The target is the SUKH-3 immunity protein from Streptomycetaceae, possibly a single domain of it, with this sequence: MGASGWDYSVPYQEDLVGAFDALRRKVFAARDYYWGPGGDWRPEEERLPWPETEEELWEHELVQHDGTHSILDIFRIIGPDEEPDYSTMKQVTEEEALRVLGTRKLSRAHVPRFEEFDHWRWYGRCAVLHDDQGEPQEIYFWGFSGD

The starting design is a minibinder of 94 residues: GRKEELEAYAAWLEEEPRIGSAQLPRVLGNFEAQIEENGAVVEENGGDLSSPEVAASARRLEQFKMAKKVLPKRHKLFARLYPETLAEIAELDQ

The site on the target combines the aromatic residues Trp58, Phe75, Tyr86 and Trp122 with a helical stretch bearing Glu61, Gln64 and His65. Charged residues, among them Asp21, Glu55, Arg76 and Arg121, complete it. The binder starts with most of its contacts on its second helix and a few on its first.

All structures here are modelled, and every verdict on binding comes from a predicted score for the interface, not from a measurement. Each variant makes one swap in the binder and is compared with the incumbent, the best design up to that point.

## Variant 1: Leu71 to Phe

Swapping Leu71 to Phe is expected to enhance affinity, and the variant becomes the incumbent. The leucine, on the second helix, rests only against target Tyr86. The phenylalanine keeps that contact and also reaches target Phe75, Ser87 and Trp122, which suggests that a broad ring fills this aromatic patch better. Elsewhere, binder Arg26 gains a salt bridge to target Asp85, while binder Gln63 stops packing against target Phe75 and Arg76.

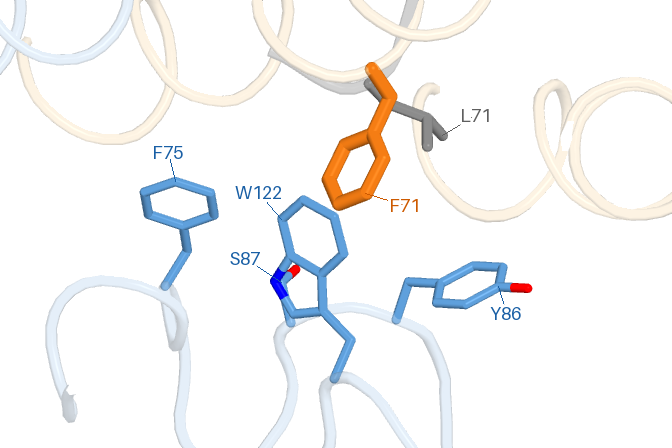
Leu71 to Phe beside target Phe75, Tyr86, Ser87 and Trp122, with the old side chain gray, the new one orange and target residues blue. These views use one predicted model apiece and draw its polar contacts as dashes; the text counts only contacts that most of the models share.

## Variant 2: Glu15 to Ile

With Glu15 changed to Ile, the design scores far below the incumbent. The glutamate, on the first helix, has no stable partner on the target, and the isoleucine only grazes target Tyr86. Binder Arg74 loses its hydrogen bond to the backbone of target Gln64. A greasy, β-branched residue may disturb the helix here, but the contacts do not account for so large a drop.

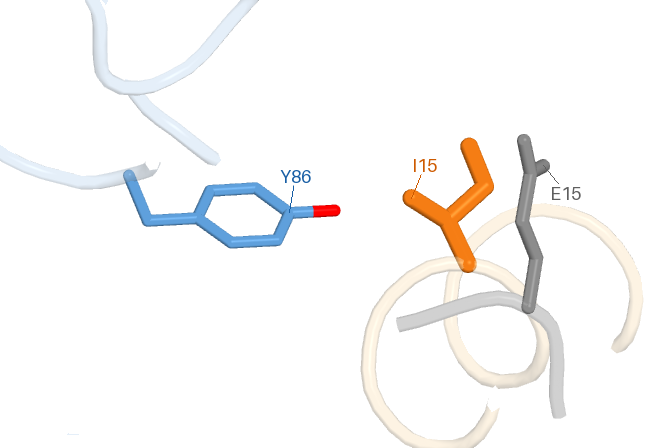
Glu15 to Ile near target Tyr86, with the old binder superposed on the new pose.

## Variant 3: Leu81 to Ser

Leu81 to Ser is expected to reduce affinity sharply. The leucine, late in the second helix, makes only marginal contact with target His65, yet with serine the binder cannot be placed on the target with confidence. One possibility is that the hydrophobic side chain supports the binder's own fold, which a small polar one would do poorly.

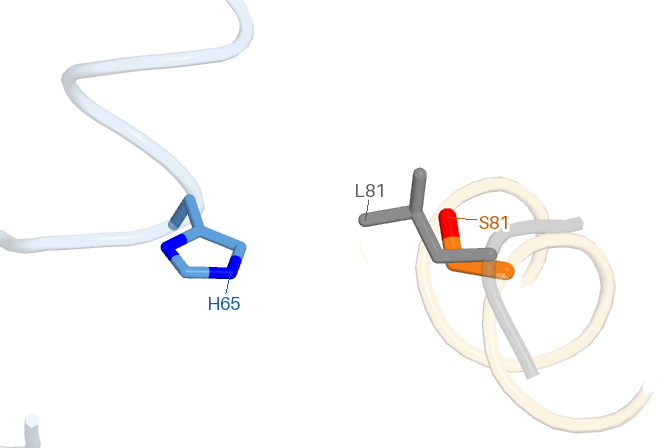
Leu81 to Ser near target His65, with the variant superposed on the earlier design's pose.

## Variant 4: Val27 to Met

The variant carrying Val27 to Met scores below the incumbent. Both side chains merely brush target Asp85 from the first helix. The longer, more flexible methionine finds no additional partner, and the contacts leave the decline unexplained.

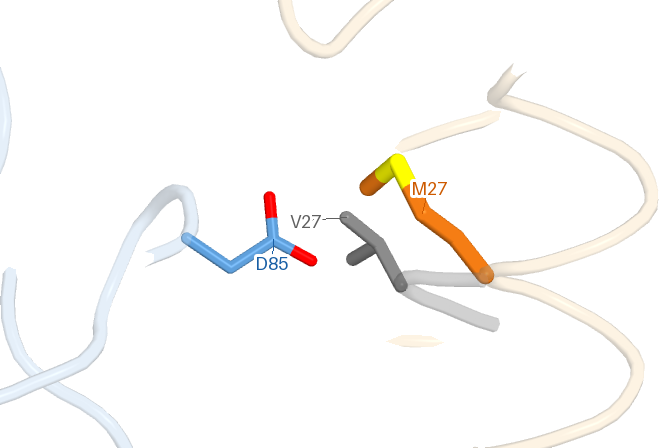
Val27 to Met beside target Asp85.

## Variant 5: Arg80 to Trp

Replacing Arg80 with Trp puts the design far below the incumbent. The arginine, on the second helix, forms a salt bridge with target Glu61, which a neutral indole cannot reproduce. The variant has no reliable modelled pose, so the lost charge and the added bulk both remain possible causes.

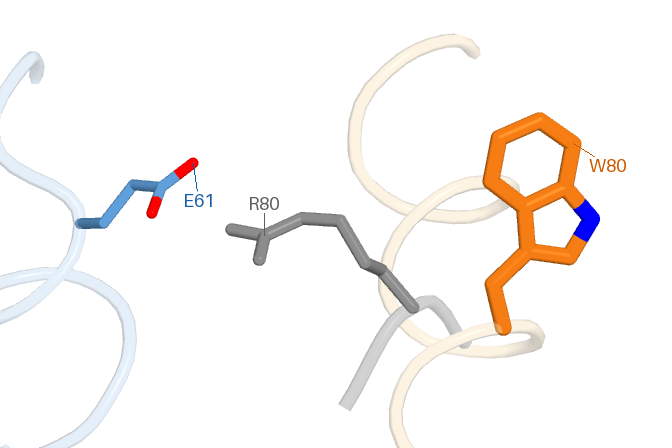
Arg80 to Trp near target Glu61, with the variant superposed on the earlier design's pose.

## Variant 6: Gln63 to Arg

Gln63 to Arg scores above the incumbent and is carried forward alongside Phe71. From the second helix, the glutamine hydrogen-bonds to target Arg24 and to the backbone of target Phe75. The arginine preserves the backbone bond, packs against Arg24 and adds a salt bridge to target Asp21. That ion pair appears to outweigh the cost of lying next to the positive charge of Arg24.

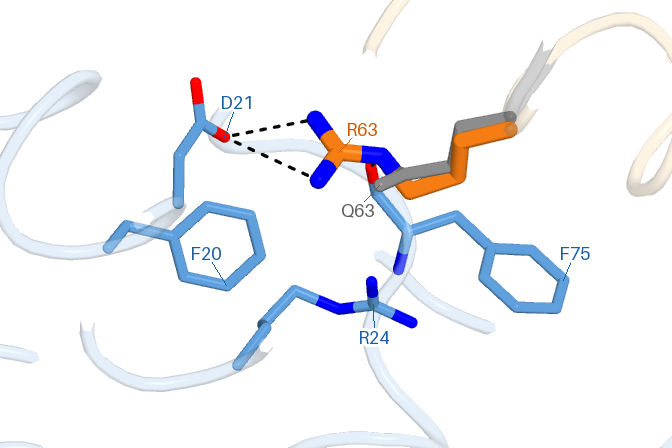
Gln63 to Arg among target Phe20, Asp21, Arg24 and Phe75.

## Variant 7: Glu16 to Val

Changing Glu16 to Val leaves the design about level with the incumbent, which stays. In the incumbent this first-helix glutamate hydrogen-bonds to target Tyr86, whereas valine only skims target Trp122. Binder Phe71 also loses touch with Trp122, while binder Arg74 gains packing on Tyr86. The glutamate's hydrogen bond seems dispensable.

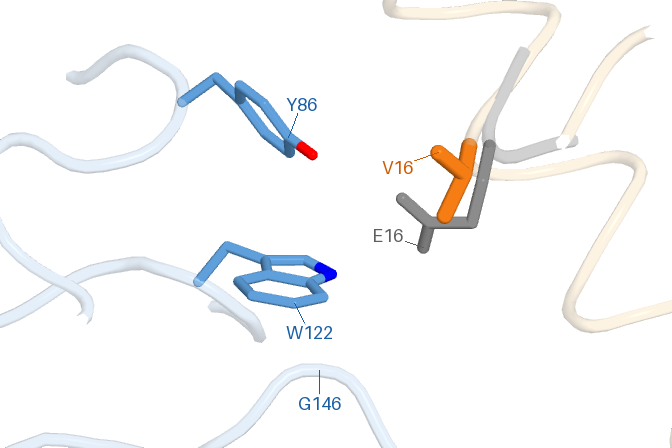
Glu16 to Val with target Tyr86, Trp122 and Gly146.

## Variant 8: Glu16 to His

A large reduction in affinity is expected from Glu16 to His. The histidine gives up the bond to target Tyr86 and settles on no other partner. Binder Arg74 trades its hydrogen bond to the backbone of target Gln64 for one to target Ser87, and binder Phe71 leaves target Trp122. Since valine loses the Tyr86 bond and that Trp122 contact harmlessly, a poor fit of the imidazole ring is a likelier cause.

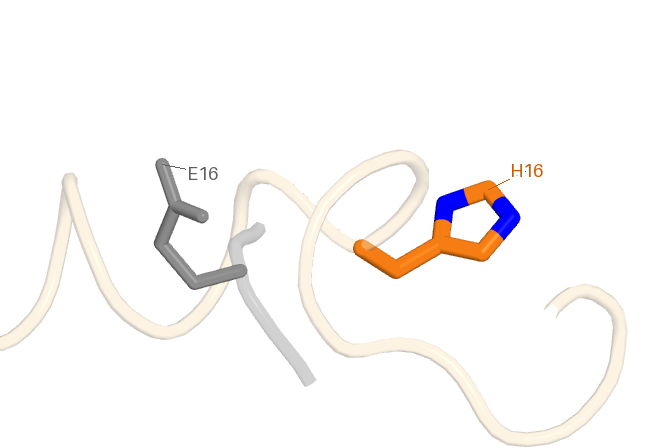
Glu16 to His, with the old binder superposed on the new pose and no target residue near enough to draw.

## Variant 9: Glu16 to Pro

Glu16 to Pro scores below the incumbent. The bond to target Tyr86 gives way to a glancing contact with target Arg121. Binder Tyr9 and Trp12 both release target His65, which binder Tyr82 takes up instead. Proline lacks a backbone NH and here directly precedes binder Pro17, so it may distort the first helix and displace its early turns.

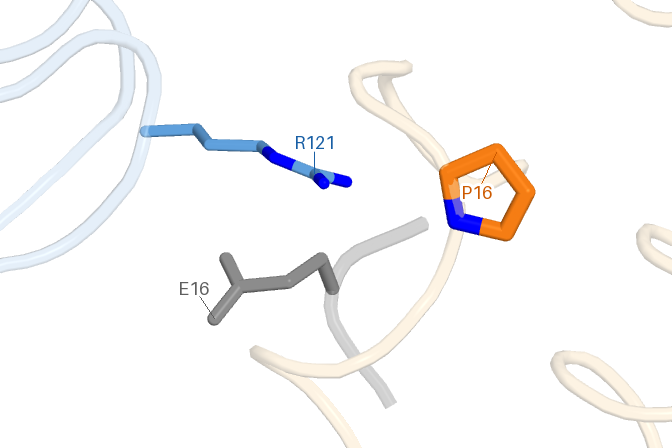
Glu16 to Pro near target Arg121, with the old binder superposed on the new pose.

## Variant 10: Glu16 to Thr

No real change in affinity is expected from Glu16 to Thr, and the glutamate is retained. Threonine lightly touches target Tyr86 without the hydrogen bond, and binder Phe71 again parts from target Trp122. Together, the swaps at this position suggest that compact branched residues can stand in for glutamate, while the rings of histidine and proline fit poorly.

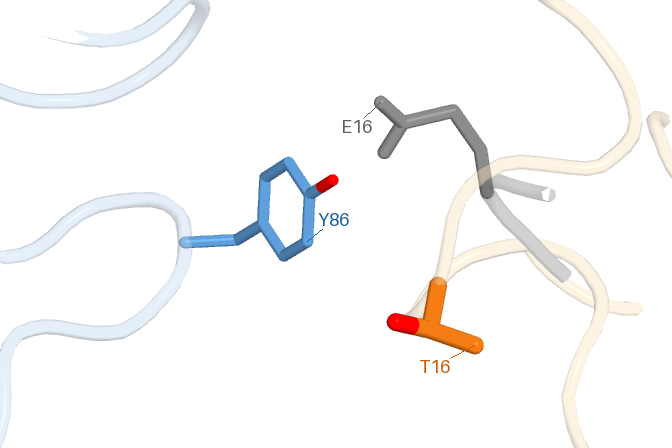
Glu16 to Thr beside target Tyr86, with the old binder superposed on the new pose.

## Variant 11: Ile19 to Met

The Ile19 to Met variant scores on a par with the incumbent and is not adopted. Either residue packs against target Tyr86 from the first helix, so a flexible hydrophobic chain seems to serve as well as a branched one.

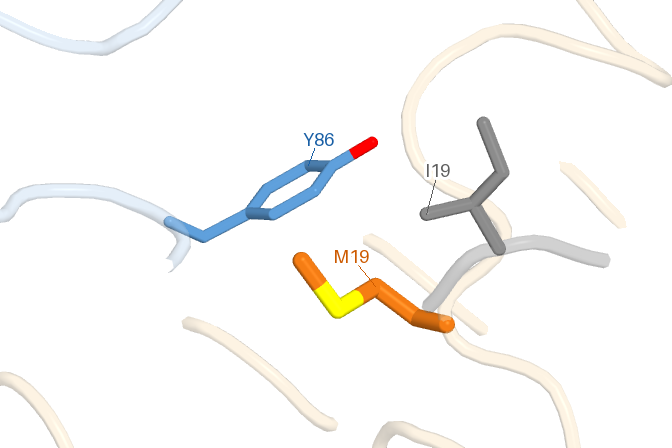
Ile19 to Met against target Tyr86, with the old binder superposed on the new pose.

## Variant 12: Ile19 to Phe

Ile19 to Phe is expected to leave affinity much as it is, so the incumbent stands. The ring takes over the packing on target Tyr86 but reaches nothing new, and binder Phe71 loses its contact with target Trp122. Position 19 apparently accepts hydrophobic groups of several shapes without rewarding extra size.

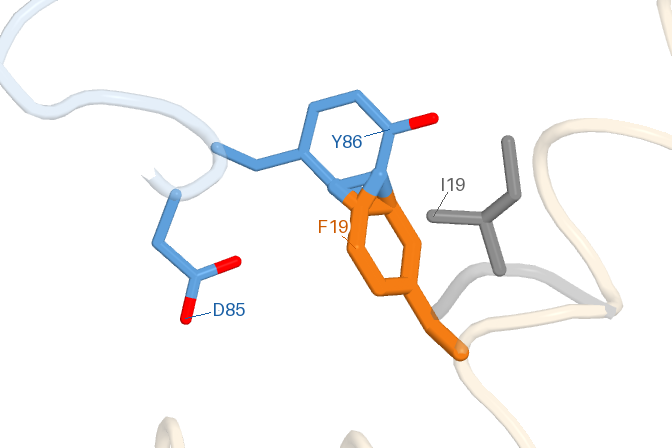
Ile19 to Phe beside target Asp85 and Tyr86.

## Variant 13: Pro17 to Leu

With Pro17 swapped to Leu, the design scores above the incumbent and replaces it. Neither residue holds a lasting contact with the target, but binder Val27, farther along the first helix, now packs against target Asp85. The benefit is probably indirect: leucine restores a backbone NH and favors helical geometry, which may seat this helix better.

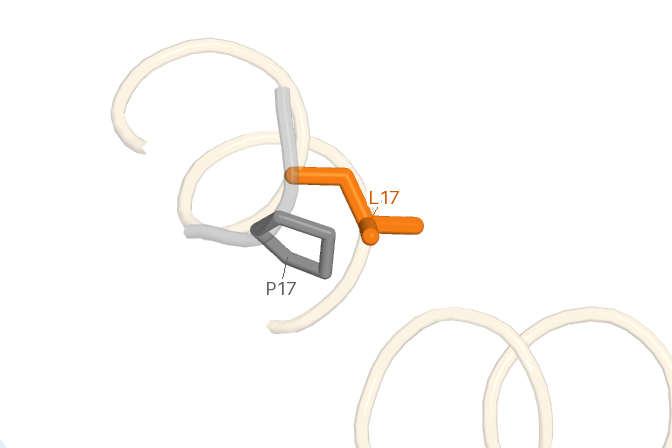
Pro17 to Leu, with no target residue near enough to draw.

## Variant 14: Asn30 to Lys

Asn30 to Lys scores about the same as the incumbent and is set aside. The asparagine, on the first helix, packs against target Arg76. Lysine does so too and adds a salt bridge to target Glu82, but it brings a positive charge close to Arg76, and binder Phe71 loses contact with target Trp122. Gain and cost may roughly cancel.

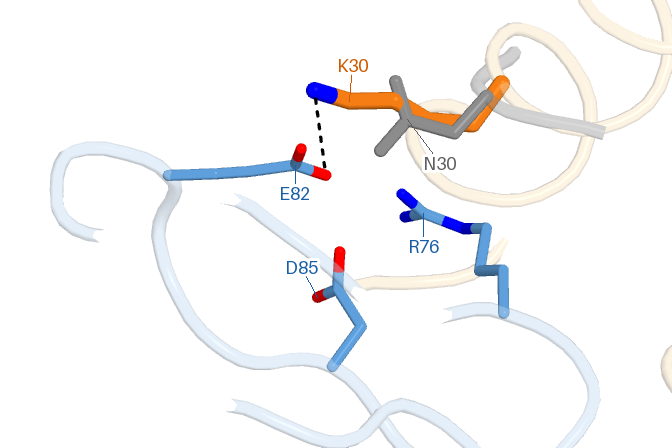
Asn30 to Lys among target Arg76, Glu82 and Asp85.

## Variant 15: Leu24 to Ile

Exchanging Leu24 for Ile makes little difference to expected affinity, and the leucine stays. Its faint contact with target Tyr86 disappears, as does the packing of binder Trp12 on target Met1. This first-helix position seems too peripheral for a change of branching to matter.

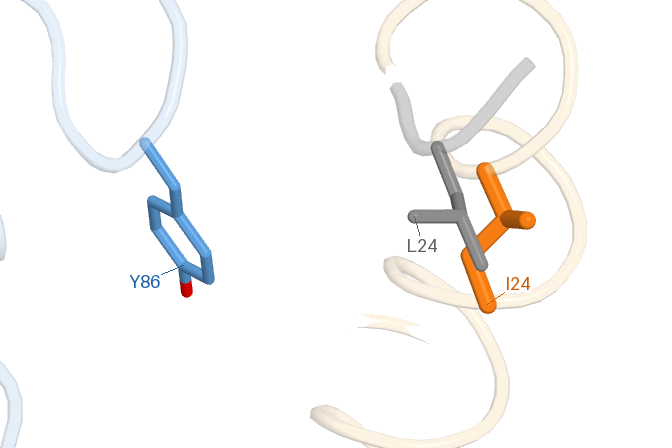
Leu24 to Ile near target Tyr86.

## Variant 16: Met66 to Phe

Met66 to Phe scores neither clearly above nor below the incumbent, which is kept. Both second-helix side chains pack against target Glu54, Glu55, Trp58 and Phe75, with only minor rearrangements elsewhere. Unlike the ring at position 71, this one finds no new partners, perhaps because methionine already covers the available surface.

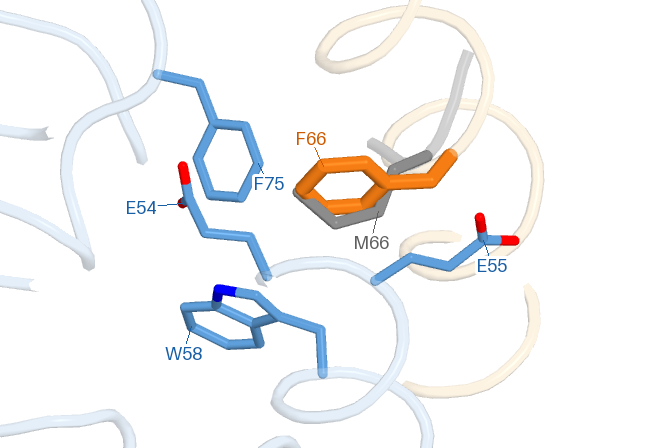
Met66 to Phe against target Glu54, Glu55, Trp58 and Phe75.

## Variant 17: Ala8 to Pro

Expected affinity is essentially unchanged by Ala8 to Pro, and the swap is not kept. Neither residue engages the target steadily, and the other contacts persist. Proline may be less disruptive this early in the first helix than at positions 16 and 17.

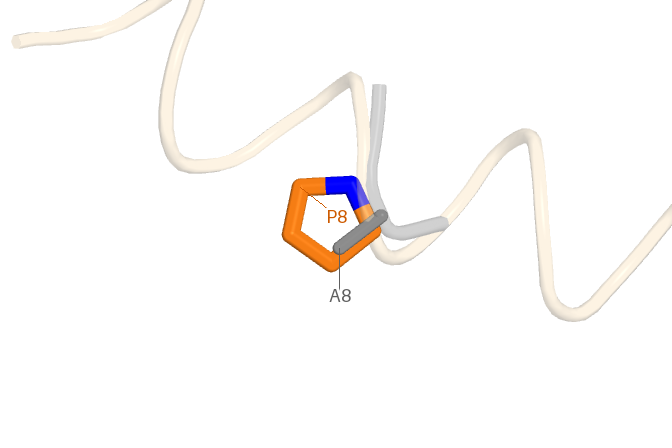
Ala8 to Pro, with no target residue near enough to draw.

## Variant 18: Tyr9 to His

Tyr9 to His scores roughly even with the incumbent, so the tyrosine remains. Histidine reproduces its packing on target Met1 and His65 and its hydrogen bond to His65, suggesting that either polar ring suits this first-helix position. Binder Arg74 loses its bond to the backbone of target Gln64 without evident penalty, so that loss alone is unlikely to explain variants 2 and 8.

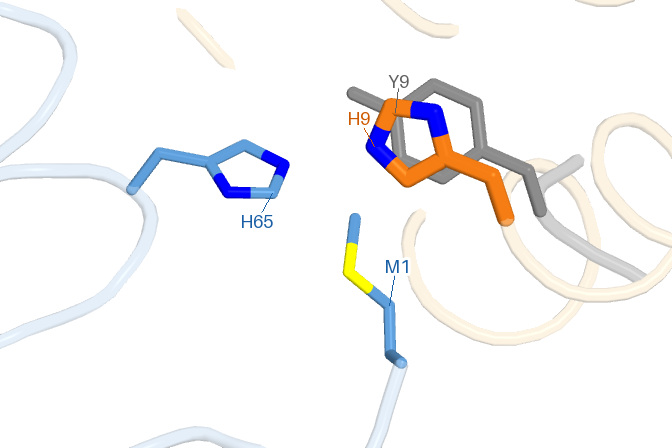
Tyr9 to His beside target Met1 and His65.

## The final design

The best design is variant 13, which combines Leu71 to Phe, Gln63 to Arg and Pro17 to Leu. It scores far above the start, and its interface is predicted with confidence. Its sequence is: GRKEELEAYAAWLEEELRIGSAQLPRVLGNFEAQIEENGAVVEENGGDLSSPEVAASARRLERFKMAKKVFPKRHKLFARLYPETLAEIAELDQ

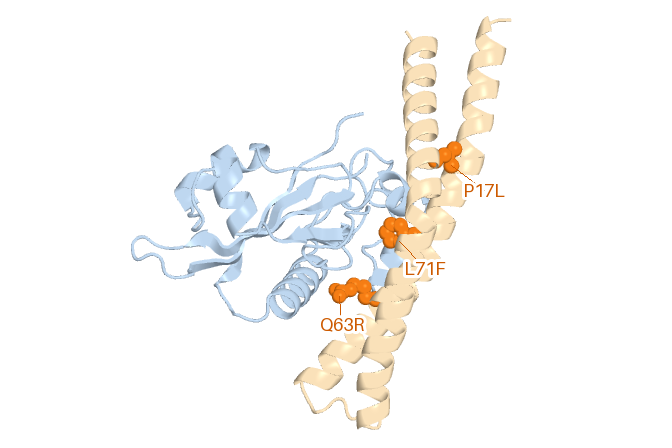
The final complex, with the target pale blue, the binder pale orange and side chains that differ from the start as orange spheres.

The predictions favor a hydrophobic center on the binder's second helix. Position 71 does better with phenylalanine, spanning target Phe75, Tyr86, Ser87 and Trp122, while methionine or phenylalanine at 66 covers target Trp58 and Phe75. Around that center, the models favor arginines facing target acids, at 63 for Asp21 and at 80 for Glu61. From the first helix, a hydrophobic residue at 19 meets target Tyr86, a polar ring at 9 meets target His65, and leucine is preferred to proline at 17.

The swaps to avoid, on these predictions, are tryptophan at 80, histidine or proline at 16, isoleucine at 15, methionine at 27 and serine at 81. Several of these affect binder positions with little direct contact, so a residue that hardly meets the target should not be assumed free to change.